Mutating a minibinder against a YgiT-type zinc finger protein

The target, a YgiT-type zinc finger domain-containing protein from Cyanophyceae: MMSDTEETLVNGFVTYPLQVDGKFYLIENVPARIDEETGEHFFAAAVVKHLQQIVLNSKEPDRTIETAIYNYENHK

The starting binder, 82 residues long: MTFEELYEYFKEEVSKRLKKERVEAFLRKYKGYYEIDFYLRSPGNLYINFLAEDKEDALELIEVDIDFLEKALEKYEERLLR

This is the structural model for those sequences.
């Protein structure tokens, strides 16, 4: 069934996270349609192709961030 | 086209173009949309997940994802041969 209801989908920009070889990457400002009820993101094929080109081309990052790392064994 | 026809296309293309020992692939229909998942096993360990609003979008995403994974497999296979 194709959904054509517009009450739950809005256009926006999201951050797409991915992990490659144990390294975490964020791709910001990705155009998406967002289901406000579930929080799920829908991307057009052209957008996905662009995301994948970024992954394959190994471009230098625009910036980096710090993130917390938790070791499962140290927390009960 | 029906979901069954899309699913058979998906299975055929995955089997034909990707290596089952390197790539797991799933296509699922859920409440009016379609979930497309690929997991590239080590080396790579890349998980990609995209949702499509209808079967036409799903078909496009499947093609884009498989083309990407073919290139990724070539890249990682070159590393293994080195």
């Amino acid at each position: 069934m194709m959904s054509d209801t517009e009450e739950t989908l809005v256009n926006g920009f999201v951050t797409y996270p991915l992990q490659v070889d144990g390294k975490f990457y964020l791709i910001e400002n990705v155009p998406a349609r967002i289901d406000e009820e579930t929080g799920e993101h829908f991307f057009a094929a052209a957008v996905v192709k662009h995301l994948q080109q970024i992954v394959l081309n190994s471009k230098e990052p625009d910036r980096t961030i710090e993130t917390a790392i938790y070791n499962y064994e140290n927390h009960k | 086209m029906t979901f069954e026809e899309l699913y058979e296309y998906f299975k055929e293309e995955v089997s034909k173009r990707l290596k089952k020992e390197r790539v797991e692939a799933f296509l699922r229909k859920y409440k009016g949309y379609y979930e497309i998942d690929f997991y590239l096993r080590s080396p790579g360990n890349l998980y990609i997940n995209f949702l499509a609003e209808d079967k036409e979008d799903a078909l496009e995403l499947i093609e884009v994802d498989i083309d990407f994974l073919e290139k990724a497999l070539e890249k990682y296979e070159e590393r293994l041969l080195r």

The site on the target includes a helix bearing Ala45, Val48, Lys49, Gln52, Val55 and Leu56, strands bearing Leu9, Tyr16, Leu18, Val20, Arg33, Glu40 and Phe42, and the loop residues Asp21 and Phe43. All structures and binding effects here are computed, not measured.

Every mutation is in the binder. Each mutant is built from and compared with the reference, the best design so far, which at first is the starting binder.

1. What happens to affinity when Glu53 to Ser and Phe68 to Tyr are introduced? Glu53 touches target Leu9 and Phe42 and forms a salt bridge with Arg33, while Phe68 rests against target Gln52, Val55 and Leu56. Prediction: Affinity falls, and the reference stays. The mutant cannot be placed reliably on the target, so its contacts offer no explanation.

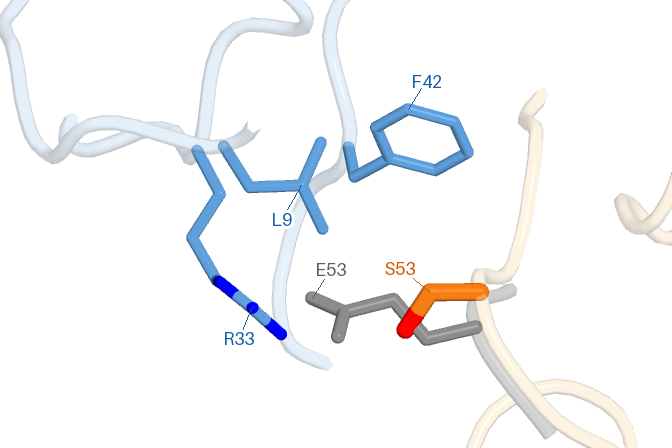
Glu53 to Ser, with the old side chain gray, the new one orange, and target Leu9, Arg33 and Phe42 blue. These views use one predicted model apiece and draw its polar contacts as dashes; the text goes by what most predictions agree on, which may be fewer bonds.

2. Would Phe50 to Val with Val64 to Met tighten or loosen the grip? Phe50 sits among target Tyr16, Phe43, Val48 and Leu51, and Val64 meets target Val48 and Lys49. Prediction: Loosen it greatly, so both are dropped. No dependable bound structure emerges. Losing the ring may hollow out a hydrophobic cluster, or methionine may crowd the target helix.

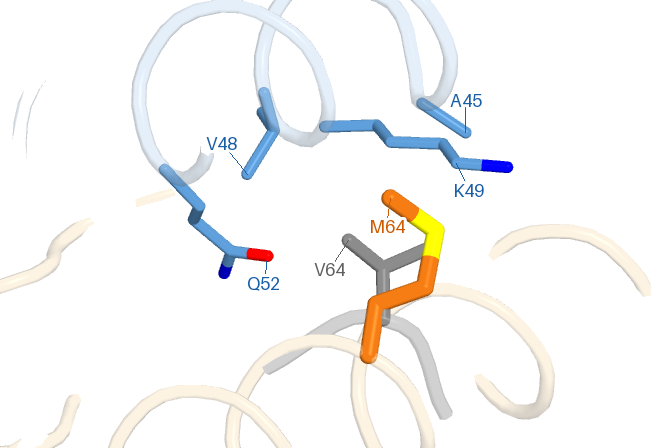
Val64 to Met, beside target Ala45, Val48, Lys49 and Gln52.

3. On the binder's second helix, Leu61 touches target Ala45 and Val48, and Arg79 pairs with target Asp21. How would Leu61 to Phe and Arg79 to Tyr change the interaction? Prediction: They would weaken it sharply, and neither is kept. The mutant's placement is uncertain, though tyrosine cannot form a salt bridge and phenylalanine may be too bulky here.

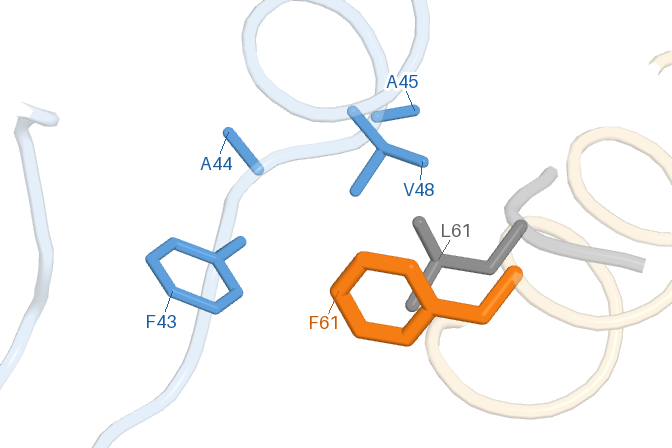
Leu61 to Phe, near target Phe43, Ala45 and Val48.

4. What does Glu53 to Lys do to affinity? The loop glutamate lies against target Leu9 and Phe42 and pairs with Arg33. Prediction: Raises it, and this mutant becomes the reference. Lys53 gives up the salt bridge but still touches target Leu9 and Phe42. Its long hydrocarbon stem probably suits those nonpolar neighbours, although the contacts alone do not explain the gain.

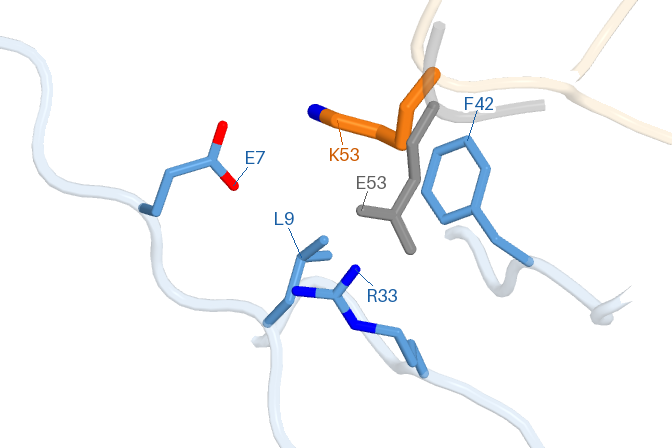
Glu53 to Lys, with target Glu7, Leu9, Arg33 and Phe42.

5. What happens to affinity with Lys71 to Trp and Ala72 to Tyr? Lys71 leans on target Leu56, which Ala72 only grazes. Prediction: Affinity holds about steady, and the reference stays. Trp71 still meets target Leu56, and Tyr72 reaches target Val20. Elsewhere, binder Asp57 gains a salt bridge with target Arg33, while binder Lys75 loses its hydrogen bond to target Leu56. Such gains and losses may cancel.

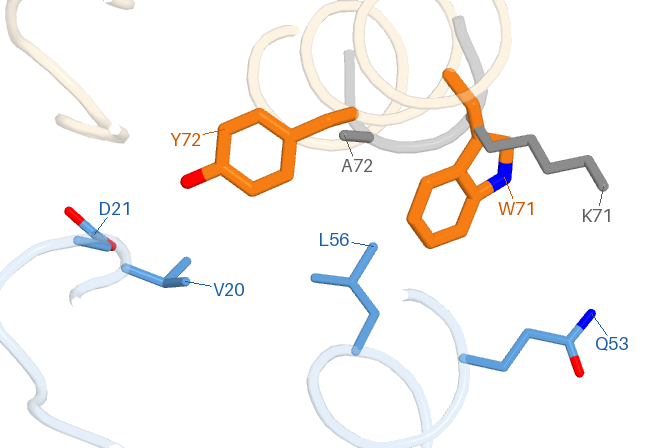
Lys71 to Trp and Ala72 to Tyr, with target Val20, Asp21, Gln53 and Leu56.

6. Lys53 touches target Leu9 and Phe42, and Asp65 hydrogen-bonds to target Gln52. Would Lys53 to Met and Asp65 to Asn tighten or loosen the grip? Prediction: Neither, likely, so the reference stands. Met53 keeps the same nonpolar partners and Asn65 keeps the hydrogen bond, suggesting that neither position needs a charge.

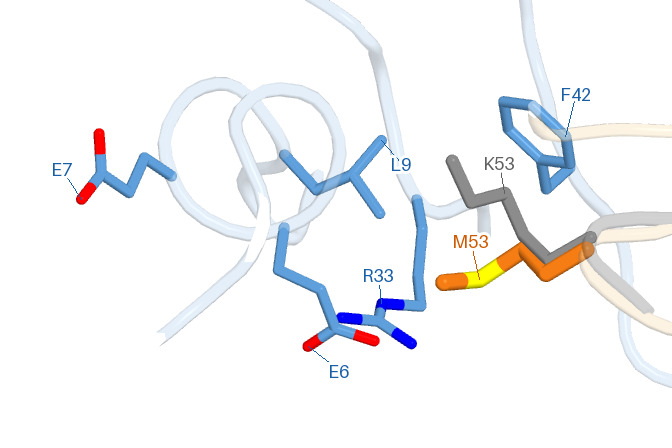
Lys53 to Met, near target Leu9, Arg33 and Phe42.

7. How would Leu46 to Ala with Asp65 to Asn change the interaction? Leu46, on the binder's third strand, brushes target Leu18, Gln19, Val20 and Val55, and Asp65 bonds to target Gln52. Prediction: They would strengthen it, and both carry forward. Ala46 settles against target Val20, and Asn65 retains the hydrogen bond. Binder Phe68 trades target Val55 for Leu18 and Val20, and binder Asp57 pairs with target Arg33. A smaller residue at 46 may let the surfaces fit more closely, but that mutation is not tested alone.

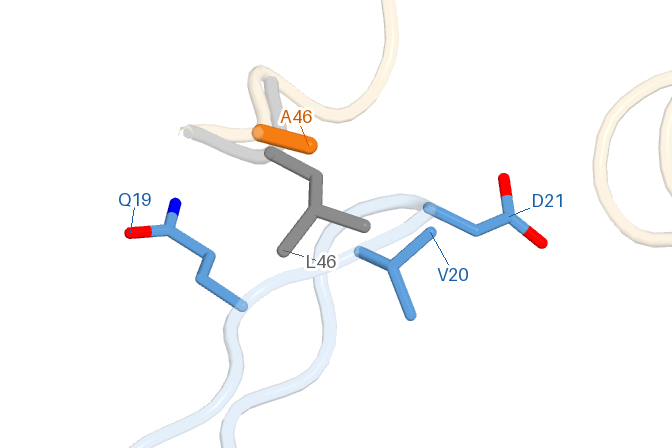
Leu46 to Ala, with the old binder overlaid on the new pose, beside target Gln19, Val20 and Asp21.

8. What do Lys31 to Pro and Asp57 to Glu do to affinity? Lys31, in a loop, has no lasting contact with the target, while Asp57 forms a salt bridge with target Arg33. Prediction: They raise it, giving a new reference. Glu57 keeps the bridge and Pro31 finds no partner, so the contacts leave the gain unexplained. Proline might stiffen the loop, or the longer acid might reach the arginine more easily.

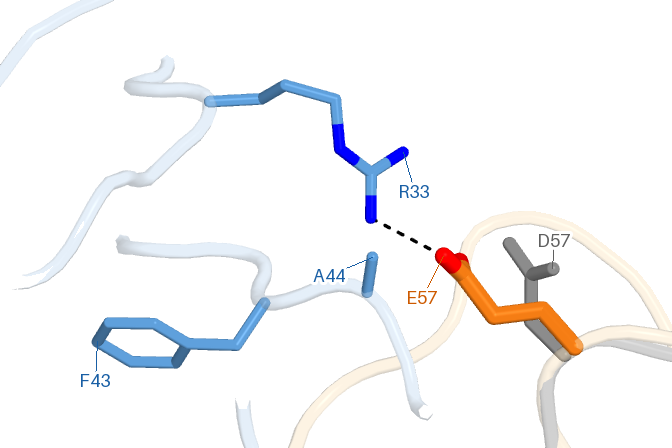
Asp57 to Glu, with target Arg33, Phe43 and Ala44.

9. Glu60 skims target Ala45, and Phe68 lies against target Val20, Gln52 and Leu56. What happens to affinity when Glu60 to Pro and Phe68 to Tyr are introduced? Prediction: Affinity falls steeply, and both are discarded. Pro60 rests on target Ala45, while Tyr68 loses target Val20. Proline may distort the binder's helix, and the tyrosine hydroxyl may sit poorly in a largely nonpolar patch.

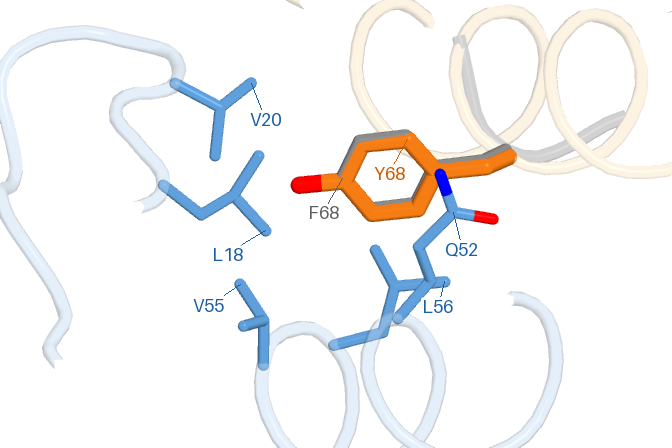
Phe68 to Tyr, among target Leu18, Val20, Gln52, Val55 and Leu56.

10. Would Tyr33 to Met and Ala72 to Val tighten or loosen the grip? Tyr33, on the binder's second strand, touches target Phe42, and Ala72 just reaches target Val20 and Leu56. Prediction: Tighten it, and both join the reference. Met33 lies across target Glu40 and Phe42, and Val72 makes firmer contact with target Val20, though binder Tyr76 leaves target Asp21. Better nonpolar packing at either position could account for the gain.

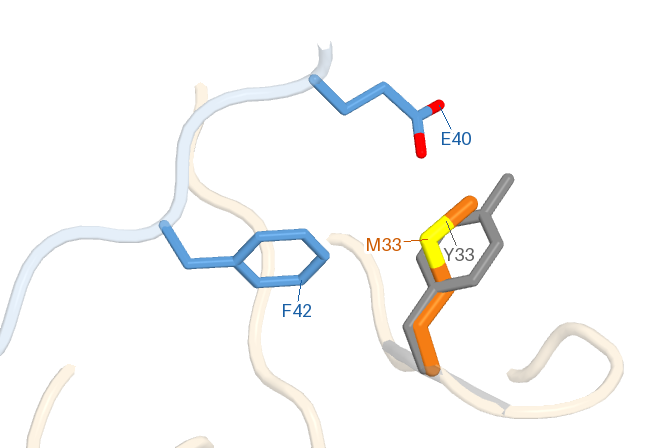
Tyr33 to Met, beside target Glu40 and Phe42.

11. How would Asn45 to Pro and Asn49 to His change the interaction? Asn45 has only glancing contact with target Gln19, as does Asn49 with target Tyr16. Prediction: They likely wouldn't change it, and the reference stays. The new residues meet the same partners just as faintly, so these side chains probably contribute little.

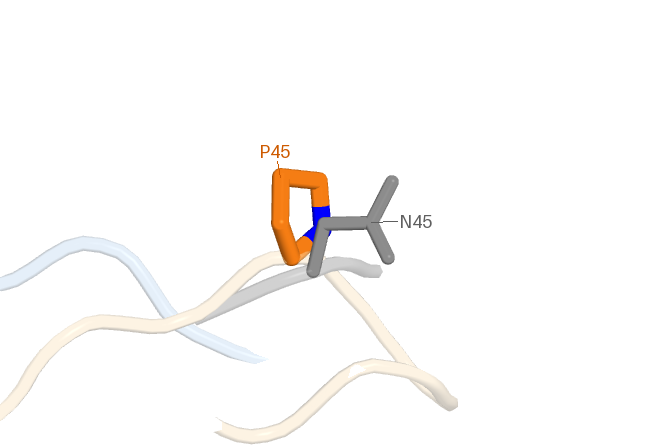
Asn45 to Pro, with no target residue close enough to draw.

12. What does Asn45 to Pro do to affinity when paired with Lys75 to Arg? Asn45 grazes target Gln19, and Lys75 hydrogen-bonds to the backbone of target Leu56. Prediction: The pair leaves it about the same and is not kept. Pro45 remains peripheral. Arg75 preserves the bond and also leans on that leucine, so either basic side chain seems an adequate donor.

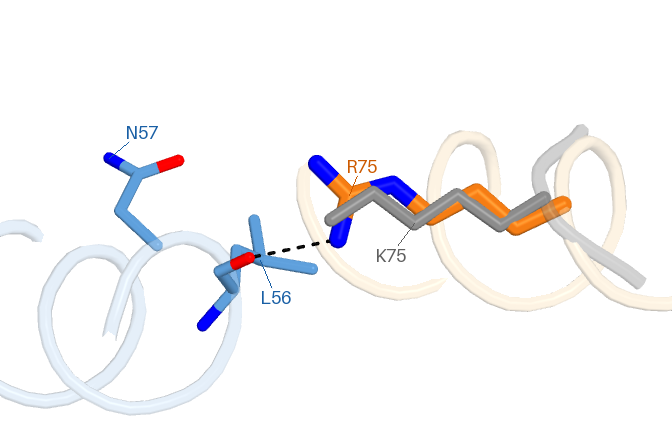
Lys75 to Arg, near target Leu56 and Asn57.

13. Ala46 sits against target Val20, and Ala52 lightly touches target Phe42. What happens to affinity with Ala46 to His and Ala52 to Tyr? Prediction: Affinity falls a long way, and the reference stands. His46 touches target Val20 and Asp21 and hydrogen-bonds to the backbone of Asp21 and Gly22, while Tyr52 gains nothing. The added contacts do not explain the loss; fitting either large ring may strain the binder or the interface.

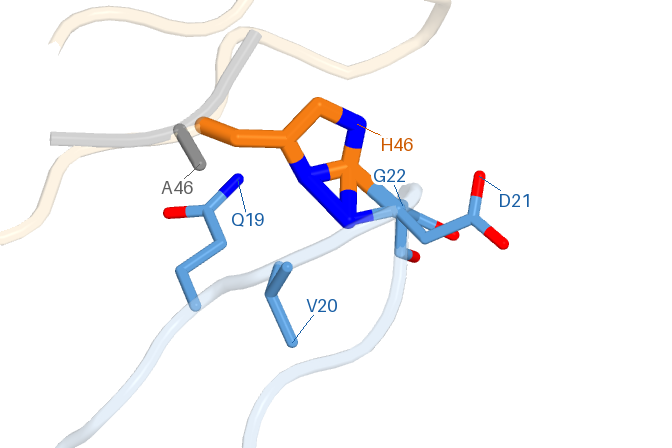
Ala46 to His, with target Gln19, Val20, Asp21 and Gly22.

14. Would Glu57 to Pro and Phe68 to Tyr tighten or loosen the grip? Glu57 pairs with target Arg33, and Phe68 contacts target Val20, Gln52, Val55 and Leu56. Prediction: Loosen it, so neither is kept. Pro57 loses the salt bridge, and Tyr68 loses target Val20 and Val55. Either loss could matter. Every mutant carrying Tyr68 so far fares worse, but always alongside another mutation.

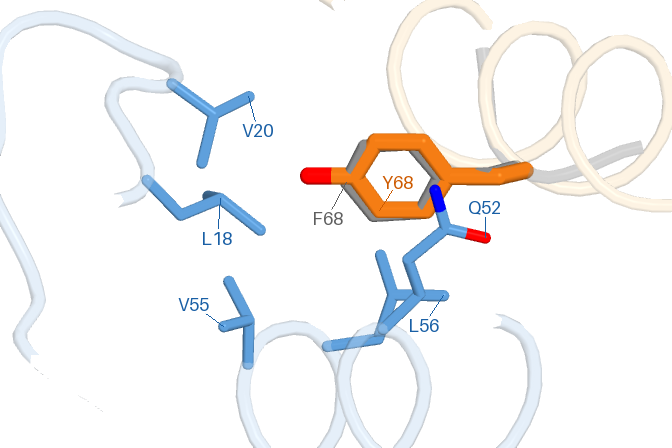
Phe68 to Tyr, beside target Leu18, Val20, Gln52, Val55 and Leu56.

15. Phe38, on the binder's second strand, makes no persistent contact with the target. How would Phe38 to Leu change the interaction? Prediction: It likely wouldn't, and the reference stays. Leu38 also lies off the interface, where swapping hydrophobic residues seems tolerated. Backbone hydrogen bonds appear from binder Asn45 and Tyr47 to target Asp21 and Gln19, respectively, without evident benefit.

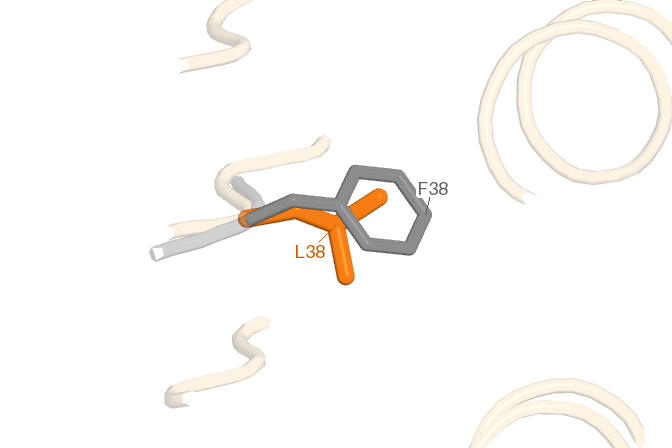
Phe38 to Leu, with no target residue near enough to show.

16. What do Ile48 to Arg and Leu61 to Val do to affinity? Ile48 brushes target Leu18, and Leu61 covers target Ala45 and Val48. Prediction: They reduce it greatly and are dropped. Binder Arg48 only skims target Tyr16, Leu18, Val48 and Gln52. Val61 no longer reaches target Val48, and binder Lys75 loses its bond to target Leu56. A charge in nonpolar surroundings and a gap at the target helix are both plausible causes.

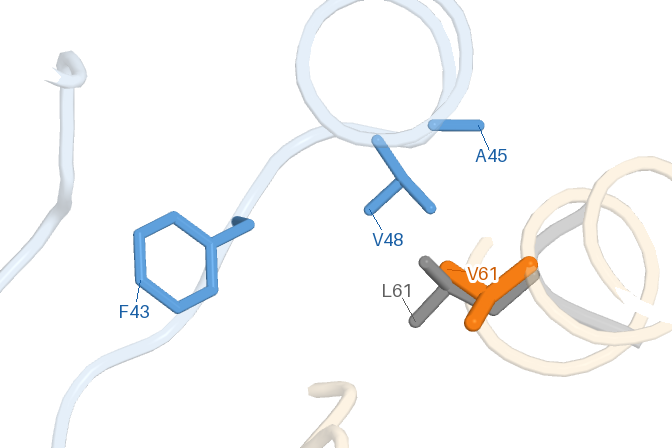
Leu61 to Val, near target Phe43, Ala45 and Val48.

17. What happens to affinity when Glu57 to Arg is introduced? Glu57, on the binder's second helix, forms a salt bridge with target Arg33. Prediction: Affinity falls sharply, and the reference stands. Arg57 holds no stable contact with the target. Because this mutation comes alone, the loss belongs to it, probably through replacing attraction with repulsion between positive charges.

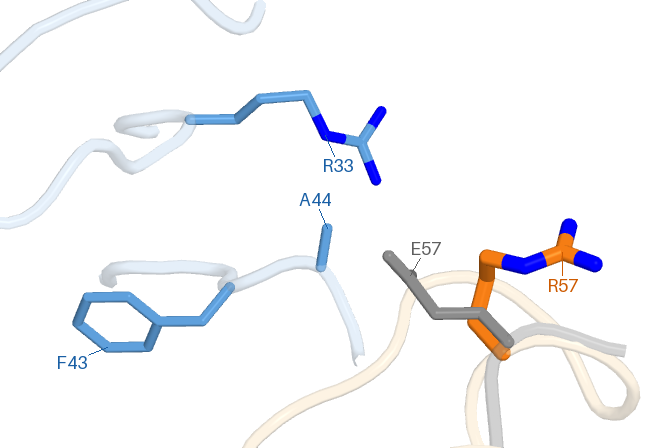
Glu57 to Arg, with target Arg33, Phe43 and Ala44.

18. Ala46 rests on target Val20, and Glu60 grazes target Ala45. Would Ala46 to Lys and Glu60 to Met tighten or loosen the grip? Prediction: Loosen it greatly, so both are discarded. Lys46 meets target Gln19 instead of Val20, while Met60 settles on target Ala45. As in mutant 13, the result fits limited room at position 46, although the accompanying mutation may contribute.

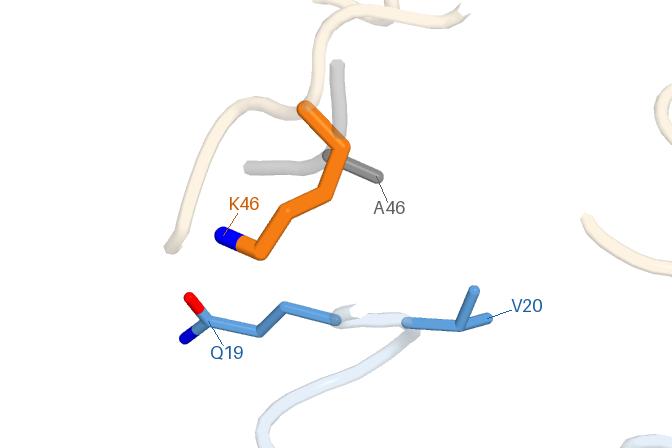
Ala46 to Lys, beside target Gln19 and Val20.

19. How would Ile48 to Asn and Arg79 to Tyr change the interaction? Ile48 lightly touches target Leu18, and Arg79 pairs with target Asp21. Prediction: They would weaken it severely, and the reference stays. Asn48 only brushes target Tyr16 and Leu18, Tyr79 loses the salt bridge, and binder Lys75 releases target Leu56. New backbone hydrogen bonds to target Gln19 and Asp21 do not compensate. The missing charge pair may be responsible, or asparagine may unsettle the binder's strand.

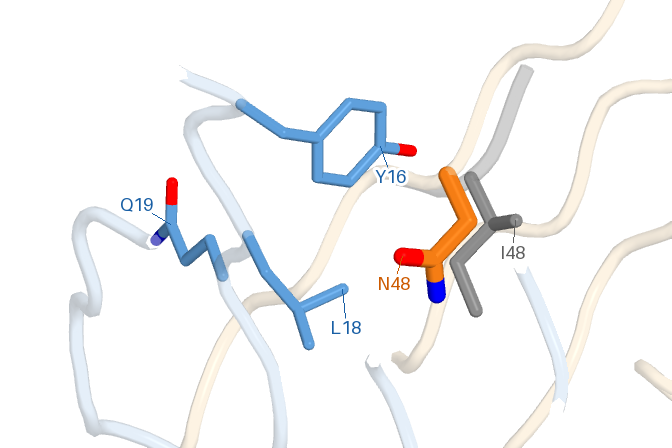
Ile48 to Asn, near target Tyr16, Leu18 and Gln19.

The best design overall is mutant 10, which is predicted to bind far better than the starting binder. It carries Lys31 to Pro, Tyr33 to Met, Leu46 to Ala, Glu53 to Lys, Asp57 to Glu, Asp65 to Asn and Ala72 to Val.

Its sequence: MTFEELYEYFKEEVSKRLKKERVEAFLRKYPGMYEIDFYLRSPGNAYINFLAKDKEEALELIEVNIDFLEKVLEKYEERLLR

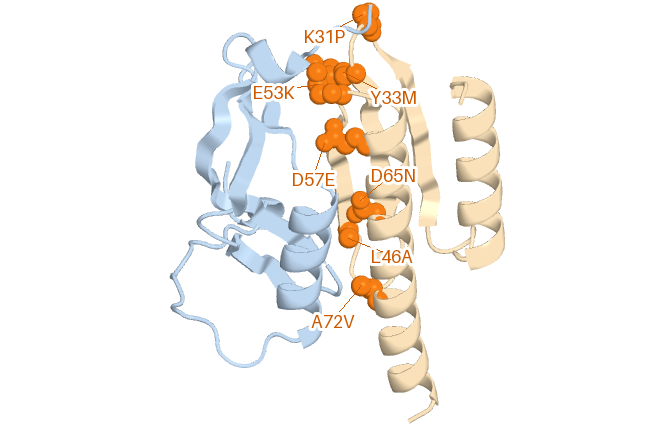
The final complex, with the target pale blue, the binder pale orange, and side chains that differ from the start as orange spheres.

Against this target, the predictions favor a hydrophobic centre. Binder Phe50 meets target Tyr16, Phe43 and Val48, and binder Leu61 and Val64 cover target Ala45 and Val48. Binder Phe68 spans target Val20, Gln52, Val55 and Leu56, with the binder's small Ala46 and compact Val72 also closing around that Val20. Beside target Phe42, long, flexible side chains are favored: methionine at binder position 33, and lysine or probably methionine at 53.

Around this centre, the favored design places an acid at 57 for target Arg33 and an arginine at 79 for target Asp21. It offers a hydrogen-bonding partner at 65 for target Gln52 and a donor at 75 for the backbone of target Leu56.

The clearest thing to avoid is a positive charge at binder position 57. With less certainty, because the mutations come in pairs, the predictions also disfavor bulk at 46, polar residues at 48, tyrosine at 68 or 79, proline at 57 or 60, and resizing the hydrophobic side chains at 50, 61 and 64.